The target was an ECF-subfamily RNA polymerase sigma-24 subunit from Mucilaginibacter, possibly just one domain of it.

Target sequence: MPLYKELADDQILQSWISGDDQAFAEIYNRYWKRLVALAYTHTKDKFLAEEITQEVFLSLLNRKDSLKILTLSAYLNSAVKFAIYKYIYSRNRRIEIFNAVTKNAKGELPDEIVHAKFLNEYLNDVINKLPEKCRMAYGYSREMGLSTKQIAELMGISERTVEYHILKALNTLKIHLKEFLMIVTIVKFLSNIK

Starting nanobody (numbered sequentially, not by an antibody scheme): QVQLVESGGGLVQAGGSLRLSCAASGSIGKLILGGWYRQAPGKQRELVATIFIGFPKNYADSVKGRFTISRDNAKNTVYLQMNSLKPEDTAVYYCRHTYFDGGNALRYWGQGTQVTVSS

The predicted pose of the binder on its target:
């Protein structure tokens, strides 16, 4: 019986990705309390901190085959911070913190905001919540490269209706991209405060 | 549409035991995370125990060594064995399950079952 406790993070992560579910147990056991404590520091609510931490592990498990993780601890810490601010932002879109952060970060996109994996996760969640026809039209256009005419034929609708669905999907994504950039800016701001 | 049904609650004397079960009904994906929570009157709901696929169990400090969470995948049922019960364990106990359905995590609450521990 292997002693998972003795494996380095990259070894246990590779075992998990290769199909060893017991390796996921070790990742959870190493990080559960630390991530809950991190979430609690920002939320001051034990129930919410545990909910956020569970969602981080659920997201990790759900995206196992598509994630590329260089440093497990850094990934998990970042994932918790993004999840905290996603919760706060989704509850109140006119929060005072948003205005203060966007004013300070205007005109800049810092290099450390390279969180392509979190952006992809965030936008995929948005895509999955689109109305079905919007999601289908967007997917045919973006993922398969089909023309409006080809999409209209496949979906049995007019080209004008296809354009409407794609435009609606794009506008929704643009709104949520702005929200994502605000979340990342807040995470950077809070990471610079002791 | 998934509905969770708790059973096994009731009145028990301090030091006694109860076994809670949480069965899912309806068409469901694969159970990924089972959990038990409790809420005493006037208190915030708190996490008691969780079980992921592959056995990453987690327990509240107040119940470690006394409570055991387990699952039966064939029945899609999660259990909470509660031993050495104390009056402080009196609460409504809720199950919460998480399922994957086409790449989305769908999370459900049960209706709750009362556990009362008399001194």
């Amino acid at each position: 019986m292997p002693l998972y406790k003795e494996l380095a993070d990259d070894q246990i992560l590779q075992s998990w990705i290769s199909g060893d579910d017991q390796a996921f147990a070790e990742i959870y056991n190493r990080y559960w309390k630390r991530l809950v404590a991190l979430a609690y520091t920002h939320t001051k609510d034990k129930f919410l901190a545990e909910e956020i931490t569970q969602e981080v592990f659920l997201s990790l498990l759900n995206r196992k085959d598509s994630l590329k993780i260089l440093t497990l601890s850094a990934y998990l810490n970042s994932a918790v911070k993004f999840a905290i601010y996603k919760y706060i932002y989704s509850r109140n879109r006119r929060i005072e913190i948003f205005n203060a952060v966007t004013k300070n970060a205007k005109g800049e996109l810092p290099d450390e905001i390279v969180h392509a994996k979190f952006l992809n996760e965030y936008l995929n969640d948005v895509i999955n919540k689109l109305p079905e026809k919007c999601r289908m039209a967007y997917g045919y256009s973006r993922e398969m490269g089909l023309s409006t005419k080809q999409i209209a034929e496949l979906m049995g609708i007019s080209e004008r209706t296809v354009e409407y669905h794609i435009l609606k999907a794009l506008n929704t994504l643009k709104i949520h991209l702005k929200e994502f950039l605000m979340i990342v800016t807040i995470v950077k701001f809070l990471s610079n405060i002791k | 549409q998934v509905q969770l049904v708790e059973s096994g609650g009731g009145l028990v004397q301090a030091g006694g035991s109860l076994r809670l079960s949480c069965a899912a009904s309806g068409s469901i994906g694969k159970l990924i995370l089972g959990g038990w929570y409790r809420q005493a009157p006037g208190k915030q709901r708190e996490l008691v125990a969780t079980i992921f696929i592959g056995f990453p169990k987690n327990y509240a400090d107040s119940v470690k060594g006394r409570f055991t969470i387990s699952r039966d995948n064939a029945k899609n049922t999660v259990y909470l064995q509660m031993n050495s019960l104390k009056p402080e364990d009196t609460a409504v106990y809720y199950c919460r399950h998480t399922y994957f359905d086409g790449g989305n995590a769908l999370r459900y609450w049960g209706q709750g079952t009362q556990v009362t521990v008399s001194s």

All structures and binding effects here were predicted from modelled interfaces, not measured.

## Candidate 1: I53P

I53P was predicted to weaken binding greatly. The binder's Ile53, in CDR2, had no consistent target contact, yet with proline the complex could not be modelled reliably. Proline restricts the backbone and may have disturbed this version of the loop, but the contacts offered no explanation.

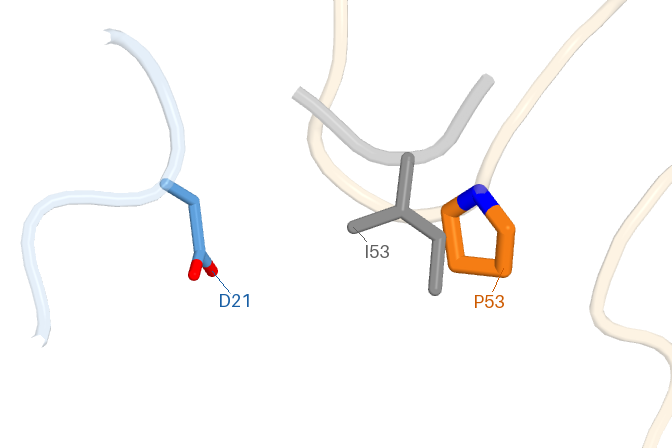
I53P near target Asp21, with the old side chain in gray, the new one in orange and target residues in blue. In every panel, a dashed line is a polar contact in that particular model; the text counts only contacts that most of the models share.

## Candidate 2: L33H+G103S

With L33H+G103S, predicted target engagement fell far below the starting design's. Leu33 in CDR1 had rested against the target's Gln54 and Leu58, and the backbone of Gly103 in CDR3 had hydrogen-bonded to target Asn62. No dependable binding mode emerged, and either mutation could have been responsible.

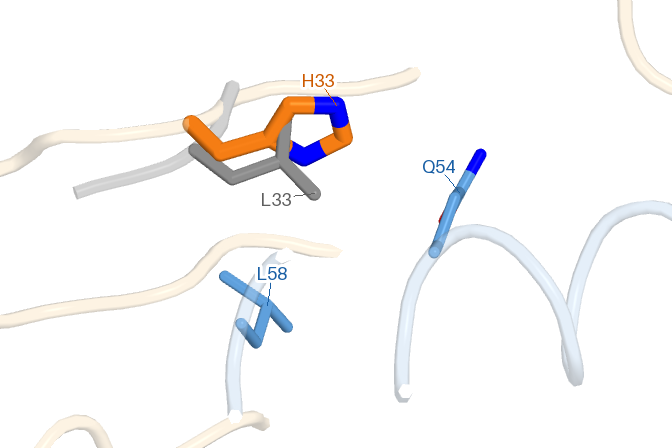
L33H beside target Gln54 and Leu58.

## Candidate 3: N58H

Once N58H was made, the modelled interaction was strengthened. Asn58 in CDR2 had lain against the target's Tyr28 and Trp32. Histidine kept that packing and added a hydrogen bond to Trp32, so a small polar ring seemed to suit this aromatic patch. This became the best design so far.

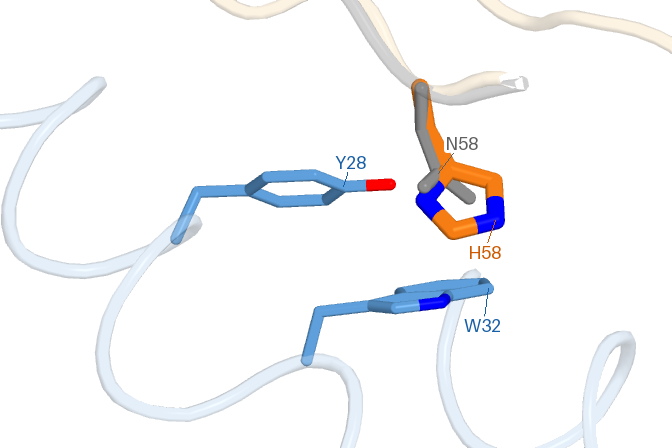
N58H with target Tyr28 and Trp32.

## Candidate 4: L33D+F52V

Introduced into the binder, L33D+F52V severely compromised predicted affinity. Phe52 in CDR2 had covered a hydrophobic patch formed by the target's Phe24, Tyr28, Phe57, Leu58 and Leu61. Valine was probably too short to do likewise, while aspartate put a charge where binder Leu33 had met target Leu58. The model found no convincing complex.

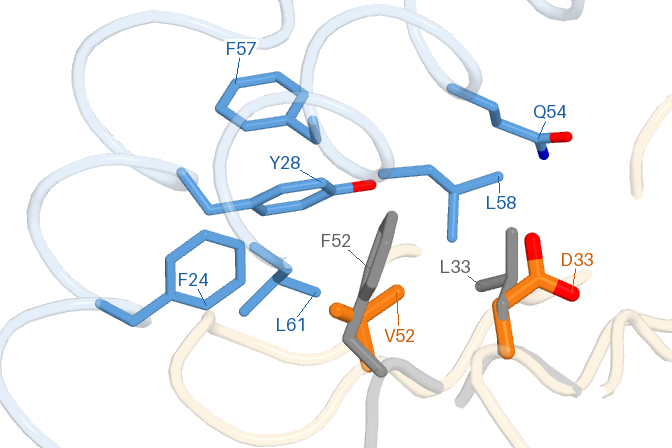
F52V and L33D, laid onto the earlier design's pose, with target Phe24, Tyr28, Gln54, Phe57, Leu58 and Leu61.

## Candidate 5: F52L+F100H

F52L+F100H was expected to weaken binding sharply. The binder's Leu52 reached only Phe24 of the target's hydrophobic patch. In CDR3, Phe100 had packed against target Leu58, Leu61 and Asn62, whereas histidine only hydrogen-bonded to Asn62, and binder Gly103 lost its bond to that residue. The new polar contact apparently could not replace so much nonpolar packing.

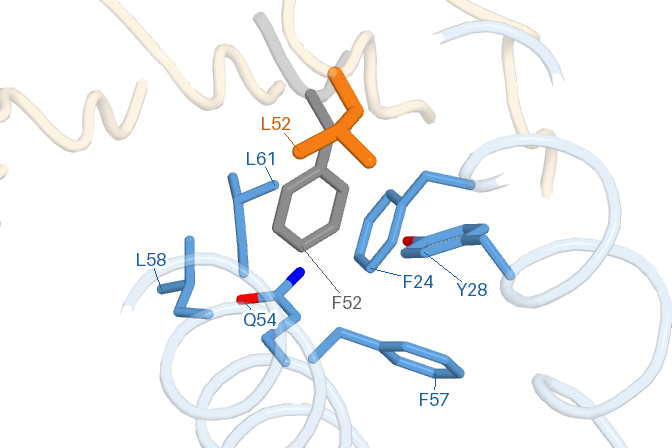
F52L with target Phe24, Tyr28, Gln54, Phe57, Leu58 and Leu61.

## Candidate 6: R96K

The computed effect of R96K on engagement was a large reduction. Lysine kept this CDR3 position's salt bridge to target Glu51 and even added a hydrogen bond to Gln54. Meanwhile, the binder's Arg107 left Glu51 and Gln54 for target Glu55. That reshuffle did not obviously explain the drop, but conserving the charge was not enough.

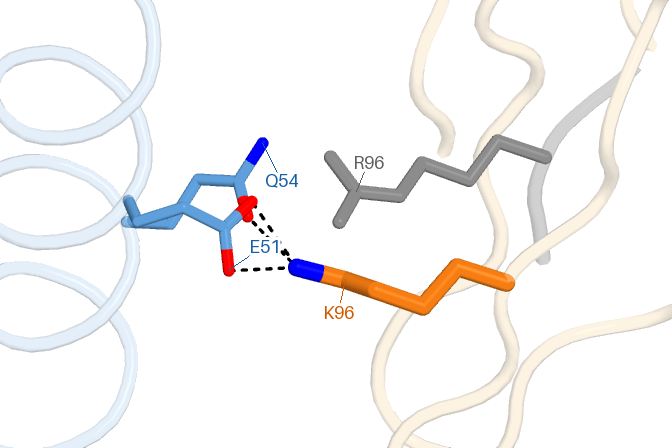
R96K with target Glu51 and Gln54.

## Candidate 7: F55H

After F55H, the predicted interaction was about the same as in the best design so far. Phe55 in CDR2 had touched target Asp21, while histidine made no lasting contact. A phenyl ring against a carboxylate had probably contributed little. The mutation was not carried forward.

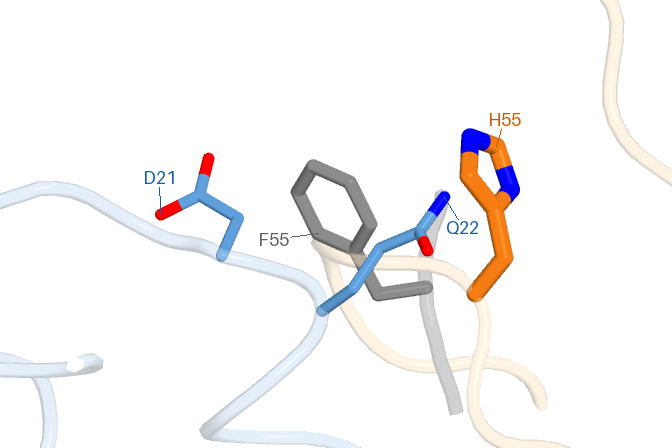
F55H near target Asp21 and Gln22.

## Candidate 8: L33I+F52H+F100W

L33I+F52H+F100W gave a much poorer predicted affinity, with no trustworthy pose. All three original binder residues had contacted target Leu58. A polar histidine plausibly suited the hydrophobic patch less well than Phe52, but the branched Ile33 or bulky Trp100 could also have interfered.

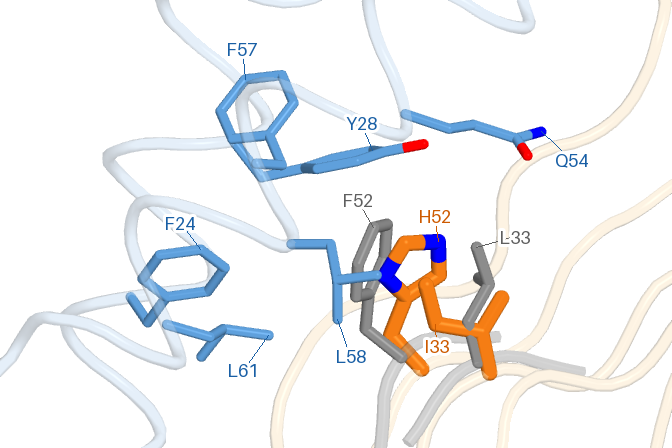
F52H and L33I with target Phe24, Tyr28, Gln54, Phe57, Leu58 and Leu61.

## Candidate 9: F52L+R107M

The prediction for F52L+R107M was far weaker binding, and the binder could not be placed reliably. Arg107 in CDR3 had formed a salt bridge with target Glu51, hydrogen-bonded to Gln54 and leaned on Leu58. Methionine removed that charge while leucine shrank the binder's Phe52, so both polar and hydrophobic contacts may have suffered.

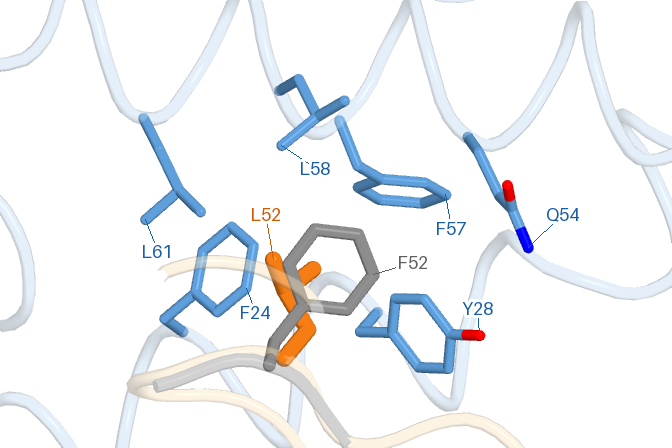
F52L, laid onto the earlier design's pose, with target Phe24, Tyr28, Gln54, Phe57, Leu58 and Leu61.

## Candidate 10: F55I+H58W

Modelled engagement with F55I+H58W was greatly reduced. The binder's Ile55 touched target Gln22 as well as Asp21. Its Trp58 still packed against target Tyr28 and Trp32 but lacked histidine's hydrogen bond to Trp32. I suspect that loss or the extra bulk mattered, though neither mutation was tested alone. Relieving a like-charge approach between binder Lys64 and target Lys33 did not compensate.

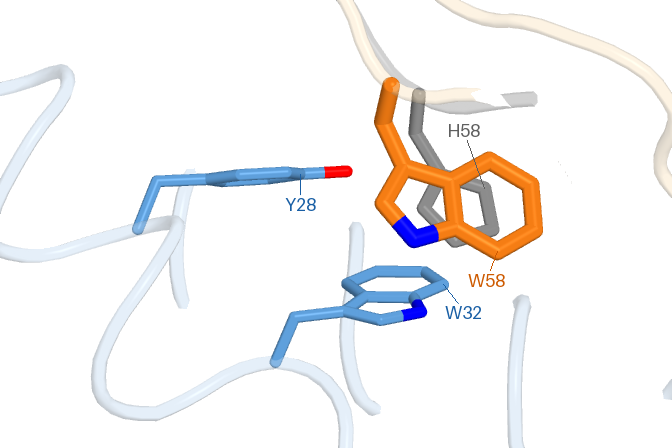
H58W with target Tyr28 and Trp32.

## Candidate 11: F52W+P56A

Once F52W+P56A was in place, the computed interaction was stronger. The binder's Trp52 kept all of phenylalanine's partners, extended to target Gln54 and hydrogen-bonded to Tyr28. Nearby in CDR2, Ala56 retained proline's contacts with target Ala25 and Tyr28 but gave up Phe24. The larger ring probably covered the patch better, perhaps with alanine making room. Both mutations were carried forward.

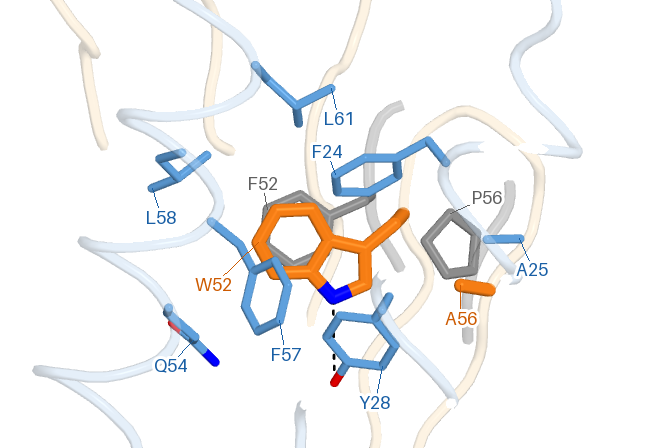
F52W and P56A with target Phe24, Ala25, Tyr28, Gln54, Phe57, Leu58 and Leu61.

## Candidate 12: W52L+F100W

Put into this binder, W52L+F100W lowered the expected affinity substantially. The binder's Leu52 reached only target Phe24 and Tyr28, and its Trp100 touched Asn62 but neither Leu58 nor Leu61. Binder Thr50 picked up a hydrogen bond to Tyr28, but Gly103 lost its bond to Asn62 and Arg45 left target Phe47. Extra bulk in CDR3 did not appear to make up for less in CDR2.

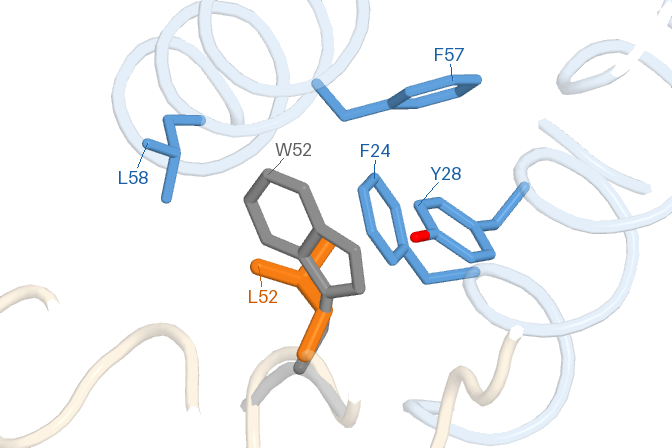
W52L with target Phe24, Tyr28, Phe57 and Leu58, the old binder laid onto the new pose.

## Candidate 13: L33K+G103N

L33K+G103N was predicted to weaken binding considerably. The binder's Lys33 replaced packing against target Gln54 with a hydrogen bond, and Asn103 lost glycine's backbone bond to target Asn62. Binder Phe100 came away from target Leu58 and Leu61, and Arg107 from Gln54. CDR3 seemed to have loosened, which a new salt bridge from binder Lys30 to target Asp21 did not offset.

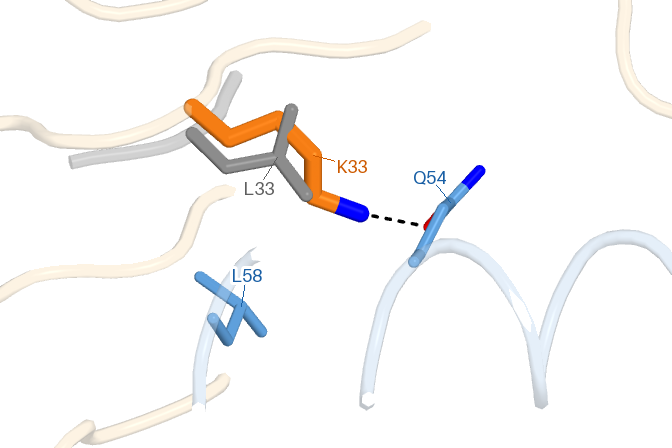
L33K with target Gln54 and Leu58.

## Candidate 14: I53P+F100I+A105I

With I53P+F100I+A105I, predicted engagement improved, and this became the best design so far. The binder's Ile53 had by now touched target Leu61, and proline added Asp21 and Phe24. Ile100 kept target Leu61 and Asn62 but released Leu58. Ile105 in CDR3 packed against Leu58 and Asn62, where alanine had made no stable contact.

The binder's Lys30 also paired with target Asp21, and Arg96 took over the Gln54 hydrogen bond from Arg107. The isoleucines may have covered the target helix better together, though no single mutation could be credited. Since I53P alone had fared badly in the starting design, its effect apparently depended on the surrounding sequence.

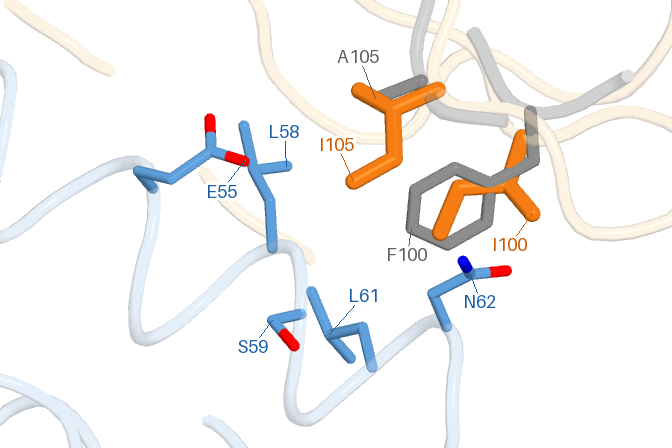
F100I and A105I with target Glu55, Leu58, Ser59, Leu61 and Asn62.

## Candidate 15: W52L+P53T

After W52L+P53T, the modelled interaction was badly undermined. The binder's Leu52 again reached only target Phe24 and Tyr28, and Thr53 held none of proline's contacts. Binder Lys30 lost target Asp21 and Ile100 lost Leu61, while Phe55 gained Gln22. Much of the hydrophobic patch was probably left poorly covered.

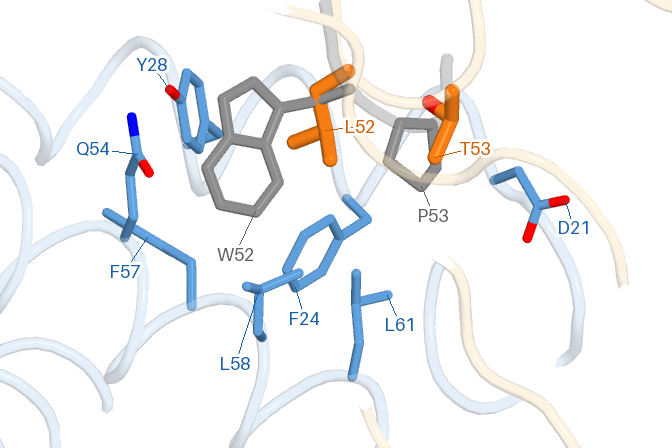
W52L and P53T with target Asp21, Phe24, Tyr28, Gln54, Phe57, Leu58 and Leu61.

## Candidate 16: P53M+H58Y+R96K

P53M+H58Y+R96K gave a lower predicted affinity. The binder's Met53 kept target Phe24 and Leu61 but not Asp21, which Lys30 also lost. Binder Tyr58 packed against target Tyr28 and Trp32 without the hydrogen bond, and Lys96 kept Glu51 but not Gln54. New framework contacts with target Trp32, Asp45 and Phe47 apparently did not outweigh these polar losses.

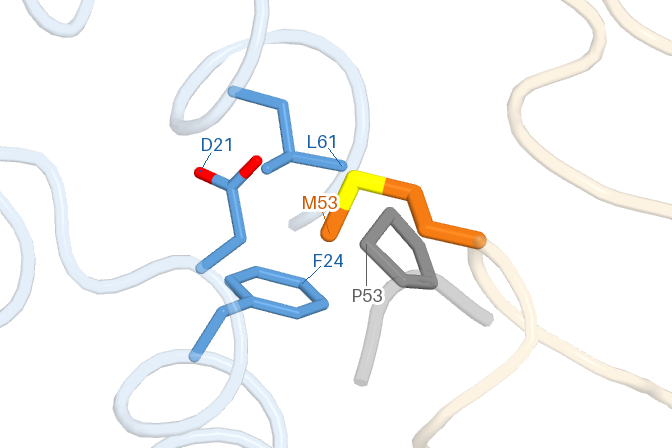
P53M with target Asp21, Phe24 and Leu61.

## Candidate 17: I32V+H58N

I32V+H58N was expected to leave binding essentially unchanged and was not kept. In CDR1, Val32 only grazed target Leu58 and Leu61, as isoleucine had. The binder's Asn58 packed against target Tyr28 and Trp32 and, unlike in the starting design, hydrogen-bonded to Trp32. That suggested the bond mattered more than histidine itself.

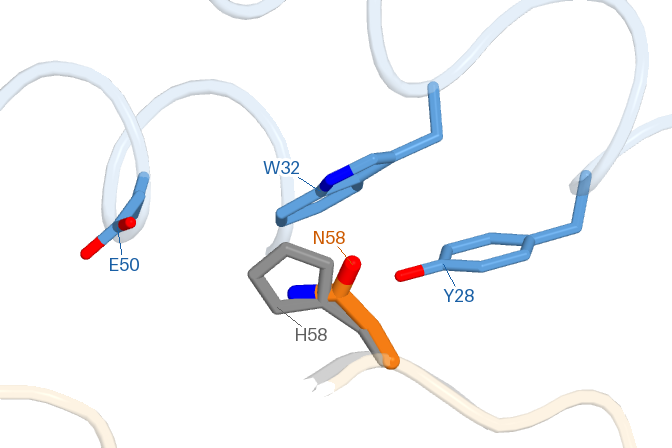
H58N with target Tyr28, Trp32 and Glu50.

## The overall design

Candidate 14 was the best overall, carrying F52W+I53P+P56A+N58H+F100I+A105I. It had a confidently modelled interface and was predicted to bind far better than the starting nanobody.

Final sequence: QVQLVESGGGLVQAGGSLRLSCAASGSIGKLILGGWYRQAPGKQRELVATIWPGFAKHYADSVKGRFTISRDNAKNTVYLQMNSLKPEDTAVYYCRHTYIDGGNILRYWGQGTQVTVSS

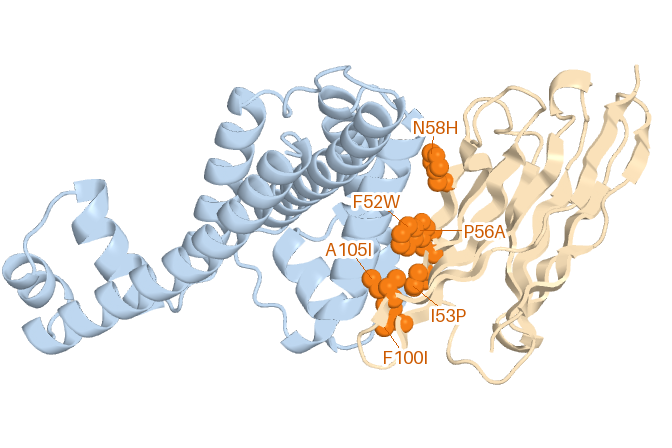
The final complex, with the target in pale blue, the binder in pale orange and the side chains that differ from the start as orange spheres.

## What this target wanted

The predictions favored a large aromatic at binder position 52, covering the target's Phe24, Tyr28, Phe57, Leu58 and Leu61. The best version was tryptophan, introduced with Ala56 and hydrogen-bonding to Tyr28. Every candidate with leucine, valine or histidine there fared much worse, although each carried other mutations too.

Around target Leu58, Leu61 and Asn62, the models preferred nonpolar packing from binder Leu33, Ile100 and Ile105, with Gly103 supplying a backbone hydrogen bond. Pro53 fitted only in the later context. Candidates that replaced Leu33 or Gly103, or put histidine or tryptophan at 100, all did poorly.

At binder position 58, the predictions favored a compact side chain that hydrogen-bonded to target Trp32 over tryptophan or tyrosine. They also favored keeping the binder's Arg96, Arg107 and Lys30 opposite the target's Glu51, Glu55 and Asp21, respectively, and avoiding lysine at 96. Framework Tyr37 and Leu47, never varied, completed the interface along target Phe47, Glu50, Glu51 and Gln54, while binder positions 32 and 55 seemed to contribute little.